Designing a minibinder against a Pseudomonas immunity protein

A tryptophan marks the site we are looking at, on an Immunity protein 30 domain-containing protein from Pseudomonas. Around it lies a mostly helical surface of methionines, alanines and leucines, mixed with glutamines and aspartates. Nothing here was tested at the bench: the structures and all effects on binding were computed.

The target sequence: MDQAIFEQWKIQLELLDRYENQADCQMFLAMVEAVTHCLSDDVIDVLLGTFGNAHDHGVQESVMRVLDQAPPQRYAARLAAGFEALMEASSEREWPLILLGRLFNSNDDSGAAALLEQVAKGDVLHAFLRSDGFLEEYPQAEVLLPRYGL

The 64-residue starting binder: GIELLETKVEITEKGISATLVIEEDGEVKEVTVPPHNYSEFFTEFMKYRNNVELLVAAARRLSQ

Folding the sequences together gives this model.
């Protein structure tokens, strides 16, 4: 995506009141879907930045469906890099667990591996992956984490 | 009046485009905004999003 187009897309997306205005919600969803084939690091960062504590009325599920079109390695790298900010922005929601689940729900370990290669020992993400809540949902992580020294 | 049923936006190397699916006088119609630069798309089309009749009029104007 051209840099000038990306910057305007980001500015206009951030101006939309997707939860309180129906026309803005409609345009938000159209703008998010428009980047399905342009999921660069910067675009993924913007989309991950849309998750917070507000009641989303299903809007964020559409954002997740678009994020699912990203190469898993790219998604994993951006999720890991922004994970602390995501935890802070969504402290009253389960978005961190859900977004990690997009990598850990596959029938093979490739999504999980892509994430675990990005984890820094002792950071917020590492602590989250070892939490009882995460391991109850994704028990395969108990086997996988030691393979990465985590 | 006019009822907006769906909005699709595409971003390509040629610019930003949109397709509006509307219902007008009982008929379902499509209005296509061909690729425009980002400034024209956002200032001349998207600013009307809260008024379907103005949005459709802008789309028709930009499609010419």

At the start, the binder's first strand laid Thr7, Val9 and Ile11 across the target's Ala30, Ala34, Trp9 and Met1. Its first helix contributed Tyr38, Phe42 and Met46, and the following loop added Arg49 and Asn50. Each round was compared with the best design so far, the reference.

Round 1. Phe42Gln made the modelled interaction weaker. In the binder's helix, the phenylalanine had rested against the target's Gln8, Gln12 and Met31. The variant could not be placed reliably, but a polar amide is probably a poor substitute for that broad, nonpolar ring.

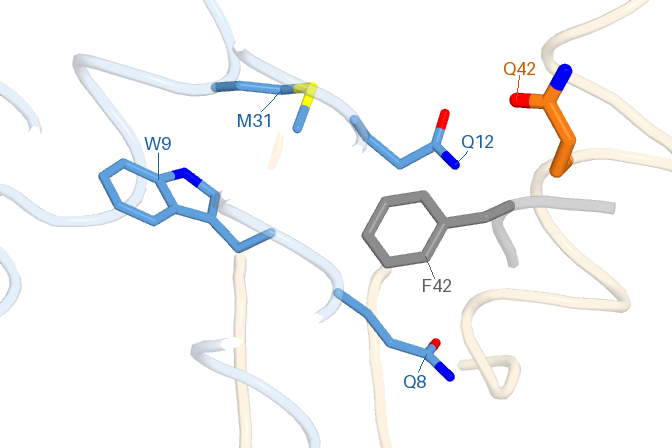
Phe42Gln beside the target's Gln8, Trp9, Gln12 and Met31, with the old side chain in gray, the new one in orange and target residues in blue. Dashes in these pictures mark polar contacts in a single prediction; the text goes by what most predictions agree on, which may be fewer bonds.

Round 2. Leu5Asp + Phe42Ile + Met46Phe + Asn50Ile was predicted to diminish binding greatly. The binder's Leu5 had no consistent partner, but Phe42 and Met46 had covered the target's Gln8, Gln12, Leu16, Met27 and Met31, and Asn50 had hydrogen-bonded to its Asn21. No dependable binding arrangement emerged, and we cannot divide the blame among the four changes.

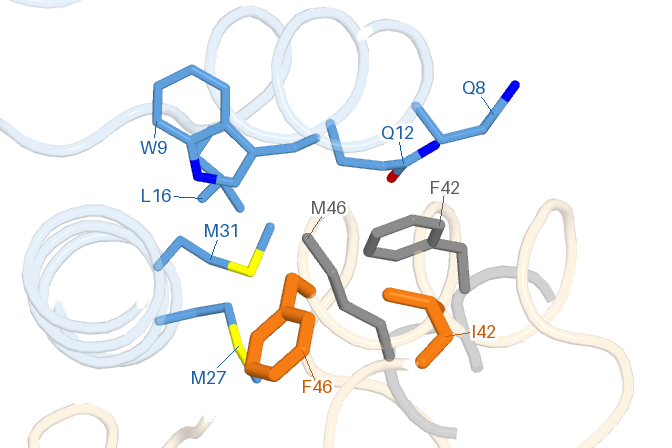
Met46Phe and Phe42Ile, overlaid on the reference pose, near the target's Gln8, Gln12, Leu16, Met27 and Met31.

Round 3. With Arg49Gln, the modelled interaction became much weaker. This loop arginine had done two jobs, lying along the target's Leu16 and Met27 and forming a salt bridge with its Asp24. Glutamine is shorter and neutral, so losing the charge pair is a likely cause, although the variant's placement was too uncertain to confirm it.

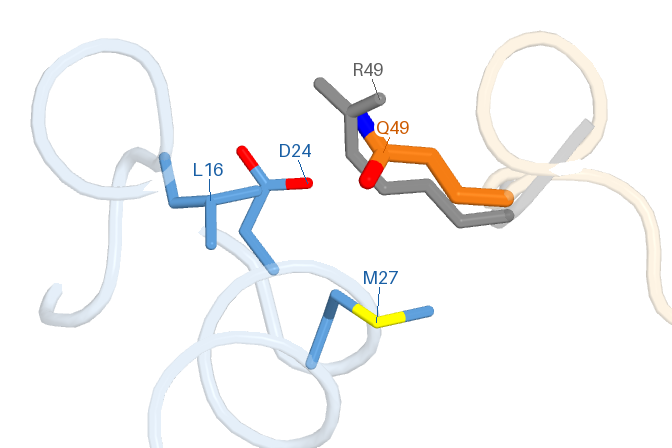
Arg49Gln, overlaid on the reference pose, with the target's Leu16, Asp24 and Met27.

Round 4. Ile11Met + Phe42Val + Arg49Val + Asn50Val sharply diminished predicted binding, and the start remained the reference. The binder gave up its ring at 42 and its charge at 49, both already missed in single changes, along with the amide that bonded to the target's Asn21. With no trustworthy pose, we learned nothing separate about methionine at 11.

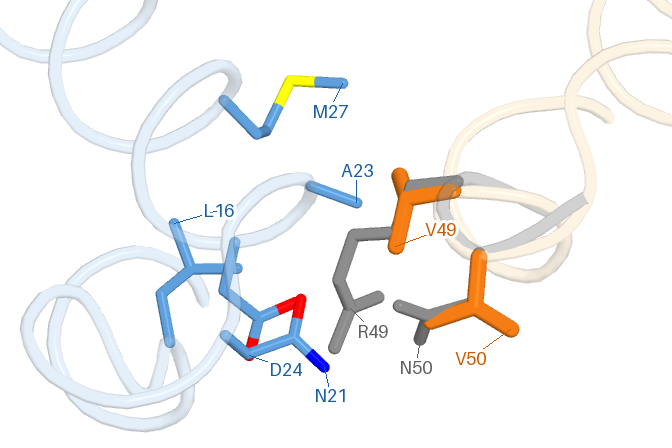
Arg49Val and Asn50Val, overlaid on the reference pose, near the target's Leu16, Asn21, Asp24 and Met27.

Round 5. Ile11Tyr made the modelled interaction much stronger and became the reference. Like the isoleucine, this strand tyrosine touched the target's Met1, Trp9 and Ala34, but it also reached Val35 and hydrogen-bonded to Trp9. The whole binder shifted: its Thr7 gained the target's Gln26 and Met27, and its Ile16 gained Gln8, while three helix contacts were lost. The benefit may have come from this reseating as much as from the larger ring.

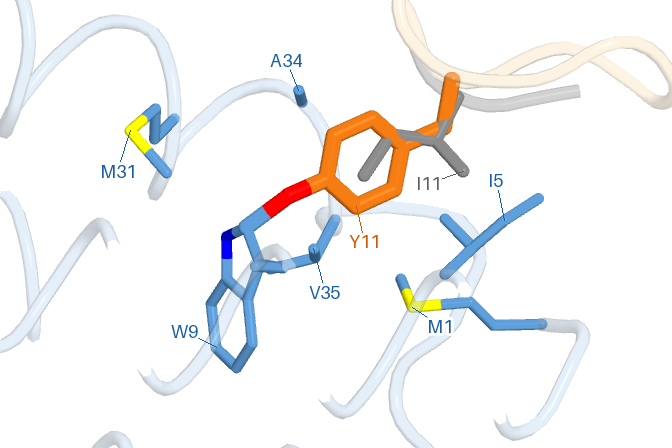
Ile11Tyr among the target's Met1, Ile5, Trp9, Met31, Ala34 and Val35.

Round 6. Phe42Leu was predicted to diminish binding substantially. In the shifted pose, the binder's phenylalanine spanned the target's Gln12 and Leu16, whereas leucine touched only Gln12. Being hydrophobic was apparently not enough, and the ring's reach seemed to matter.

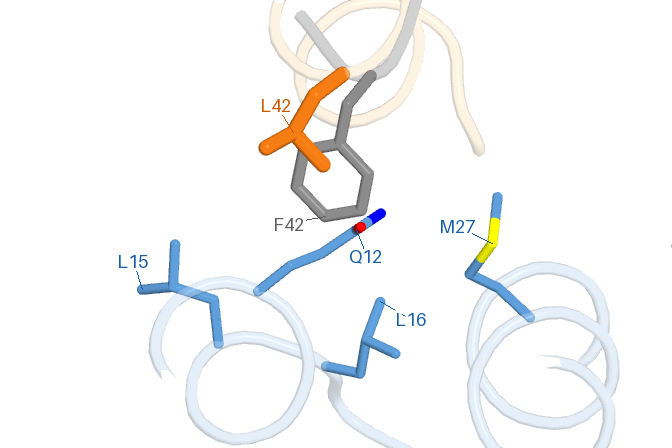
Phe42Leu with the target's Gln12, Leu15, Leu16 and Met27.

Round 7. Asn50Arg left predicted binding essentially unchanged and was not kept. The binder's loop asparagine had hydrogen-bonded to the target's Asn21, which the arginine only grazed. That bond therefore looked dispensable, as bonds exposed to competing water often are.

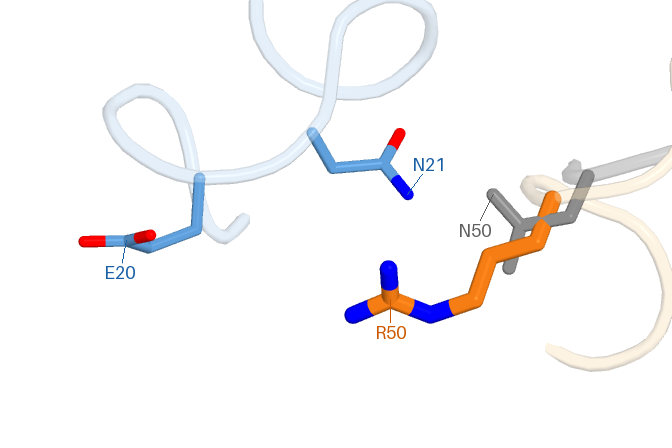
Asn50Arg near the target's Glu20 and Asn21.

Round 8. After Phe45Gly, the modelled interaction was weaker. This second ring on the binder's helix had covered the target's Ala23, Asp24 and Met27, and glycine made no lasting contact. The binder's Leu4, Phe41 and Met46 picked up Ala23 or Met27, apparently without making up the loss. Glycine may also have loosened the helix.

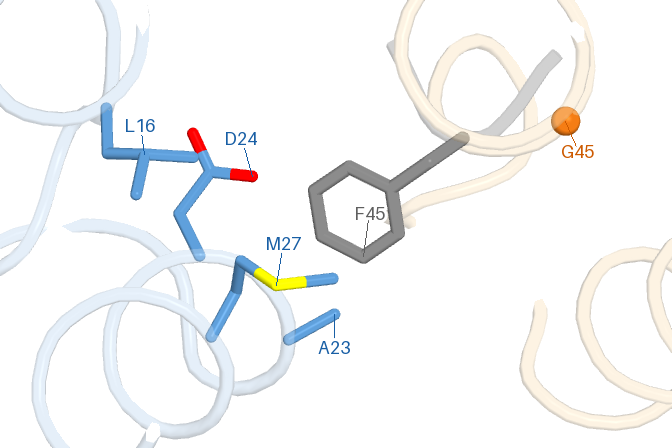
Phe45Gly facing the target's Leu16, Ala23, Asp24 and Met27.

Round 9. Leu5Met made no real difference to predicted binding, so the reference stood. Either side chain, on the binder's first strand, merely brushed the target's Gln26. Exchanging one nonpolar group for another at the rim probably had little to offer.

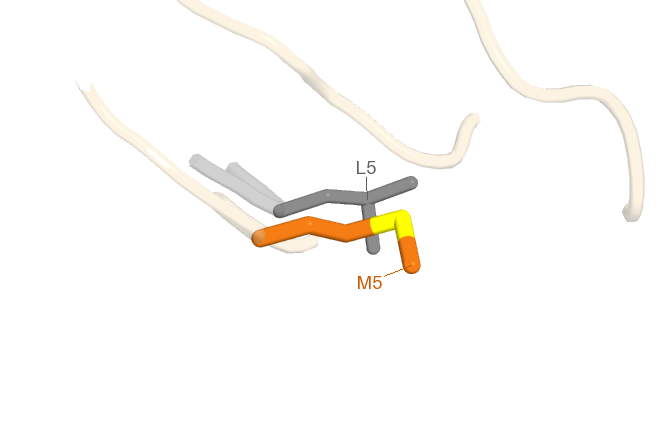
Leu5Met on the binder, with no target residue near enough to draw.

Round 10. Met46Arg was predicted to boost binding and was carried forward. The helix methionine had by now been resting on the target's Leu15. Arginine kept that contact and added a hydrogen bond to Gln12, suggesting that a long chain with a polar tip suits this mixed surface. Meanwhile the binder's Tyr11 moved onto the target's Ile5 and Met31, giving up Met1 and its hydrogen bond to Trp9.

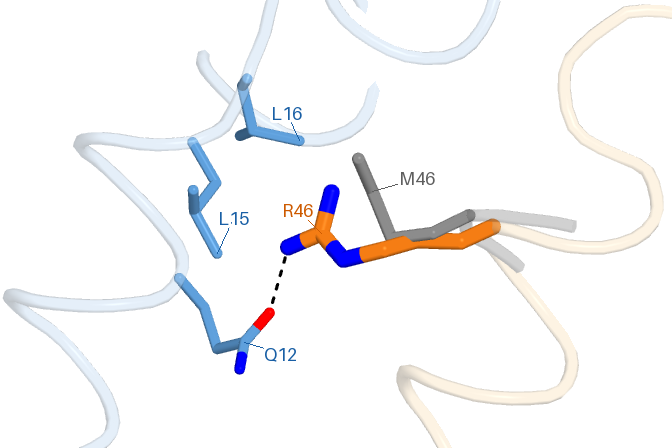
Met46Arg beside the target's Gln12, Leu15 and Leu16.

Round 11. Thr7Ser + Val9Trp + Tyr11Ile + Arg46Gln left the modelled interaction far weaker. The binder's Ser7 only skimmed the target's Ala30, where threonine had also engaged Gln26 and Met27. Tryptophan at 9, for all its bulk, met the same target residues as valine: Met27, Ala30 and Met31. Isoleucine at 11 traded the target's Ile5, Trp9 and Met31 for Met1 and Ala34, and glutamine at 46 lost the bond to Gln12. Any of these could have contributed.

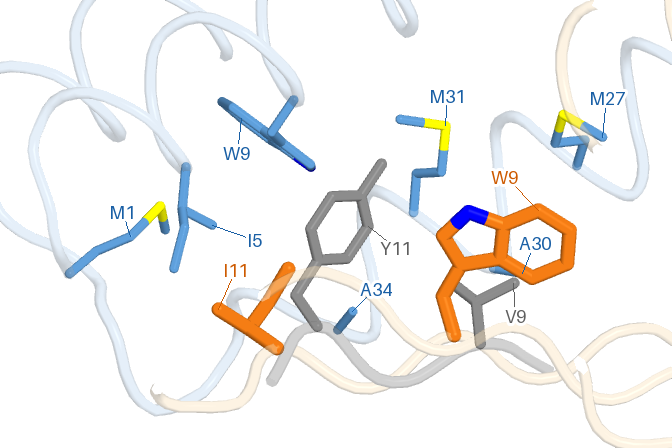
Val9Trp and Tyr11Ile against the target's Met1, Ile5, Trp9, Met27, Ala30, Met31 and Ala34.

Round 12. Phe42Ile cut predicted binding steeply. The binder's ring now bridged the target's Gln12, Met27 and Met31, and isoleucine retained only Gln12. As with leucine, a smaller aliphatic group seemed unable to span the gap between the target's helices.

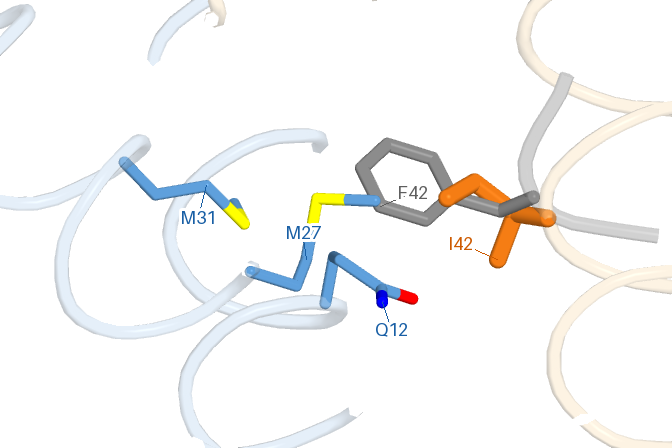
Phe42Ile with the target's Gln12, Met27 and Met31.

Round 13. Pro35Glu was predicted to diminish binding. Neither residue, near the start of the binder's helix, held a contact with the target. Elsewhere, the binder's Tyr38 and Ser39 gained hydrogen bonds while some packing by Val9, Tyr11 and Tyr38 was lost. The contacts offer no clear explanation, though proline's rigidity may have helped position the helix.

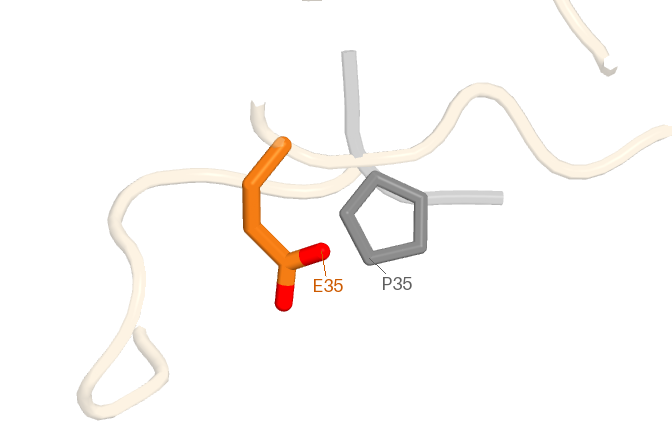
Pro35Glu on the binder, with no target residue within drawing range.

Round 14. Thr7Ser, this time alone, made the modelled interaction weaker. The strand threonine had touched the target's Gln26, Met27 and Ala30, with a backbone hydrogen bond to Gln26. Serine kept only the packing against Gln26. The two differ by one methyl group, which suggests that nonpolar bulk was useful here.

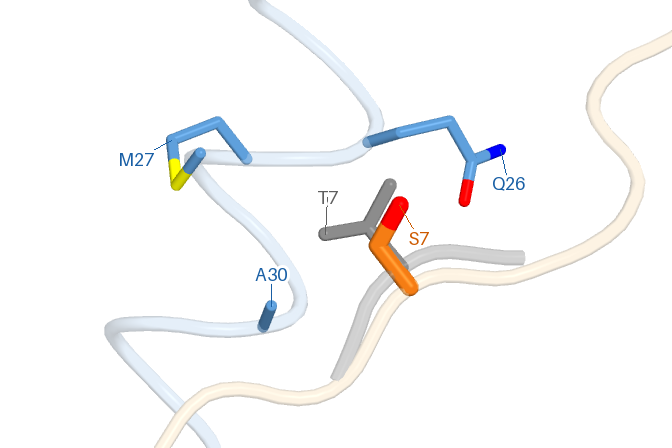
Thr7Ser opposite the target's Gln26, Met27 and Ala30.

Round 15. Val21Ile left the modelled interaction about where it was and was set aside. On the binder's second strand, neither side chain stayed in touch with the target, so the extra carbon presumably had nothing to act on.

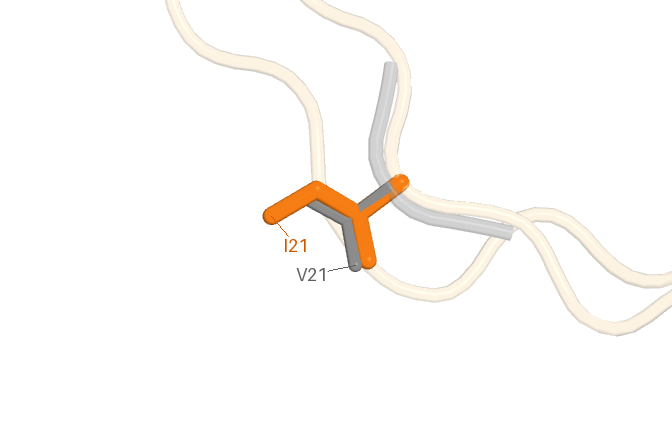
Val21Ile on the binder, with no target residue close enough to show.

Round 16. Thr7Ile + Glu10Arg + Tyr11Ile + Tyr38Phe was predicted to boost binding and became the reference. The binder's Ile7 covered the target's Gln26, Met27 and Ala30 without threonine's backbone bond, while Arg10 just grazed Ala34. At position 38, the ring moved from the target's Ile5 to Gln12. Isoleucine at 11 returned to the target's Met1, Trp9 and Ala34, and the binder's Ile16 settled against Gln8 and Trp9. No single change can take the credit, but tyrosine at 11, so helpful earlier, was not required in this combination.

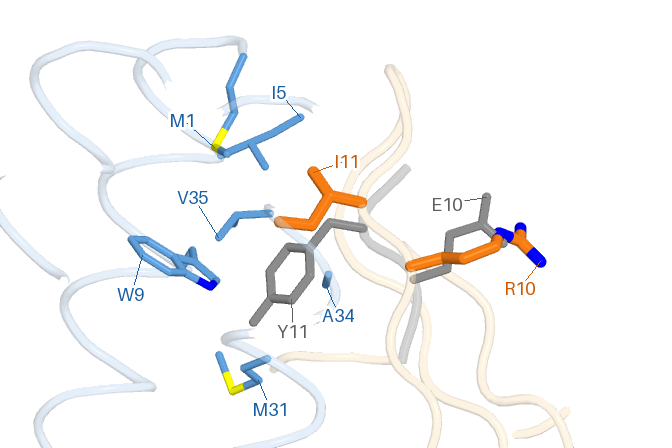
Tyr11Ile and Glu10Arg near the target's Met1, Ile5, Trp9, Met31, Ala34 and Val35.

That design was the best overall, with a confidently modelled interface and much stronger predicted binding than the start. It carried Thr7Ile + Glu10Arg + Tyr38Phe + Met46Arg, with position 11 back at its original isoleucine.

The final sequence: GIELLEIKVRITEKGISATLVIEEDGEVKEVTVPPHNFSEFFTEFRKYRNNVELLVAAARRLSQ

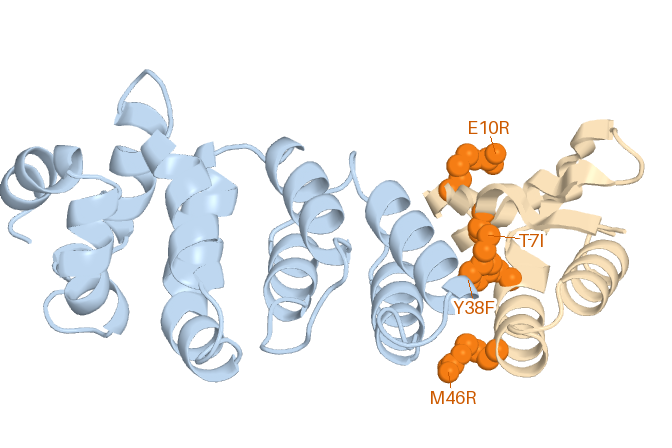
The final complex, with the target in pale blue, the binder in pale orange and side chains that differ from the start as orange spheres.

So what does this target want? Along the binder's strands, the predictions favor hydrophobic cover: isoleucine at 7 and valine at 9 over the target's Met27, Ala30 and Met31, and isoleucine at 16 with isoleucine or tyrosine at 11, depending on context, around its Trp9. On the binder's helix, they favor phenylalanine at 42, finally against the target's Gln12, Leu15 and Leu16, and at 45, over its Ala23, Asp24 and Met27. A ring at 38 and a hydrogen bond from Ser39 to the target's Gln8 completed that face, though neither was tested alone.

At the acidic end, the predictions favor arginines at binder positions 46 and 49, both of which ended up in salt bridges with the target's Asp17 and Asp24. Binder positions 5, 21 and 50 tolerated the single changes tried. The things to avoid, by these predictions, are shrinking the rings at 42 or 45, neutralizing Arg49, putting serine at 7, and replacing Pro35 with glutamate.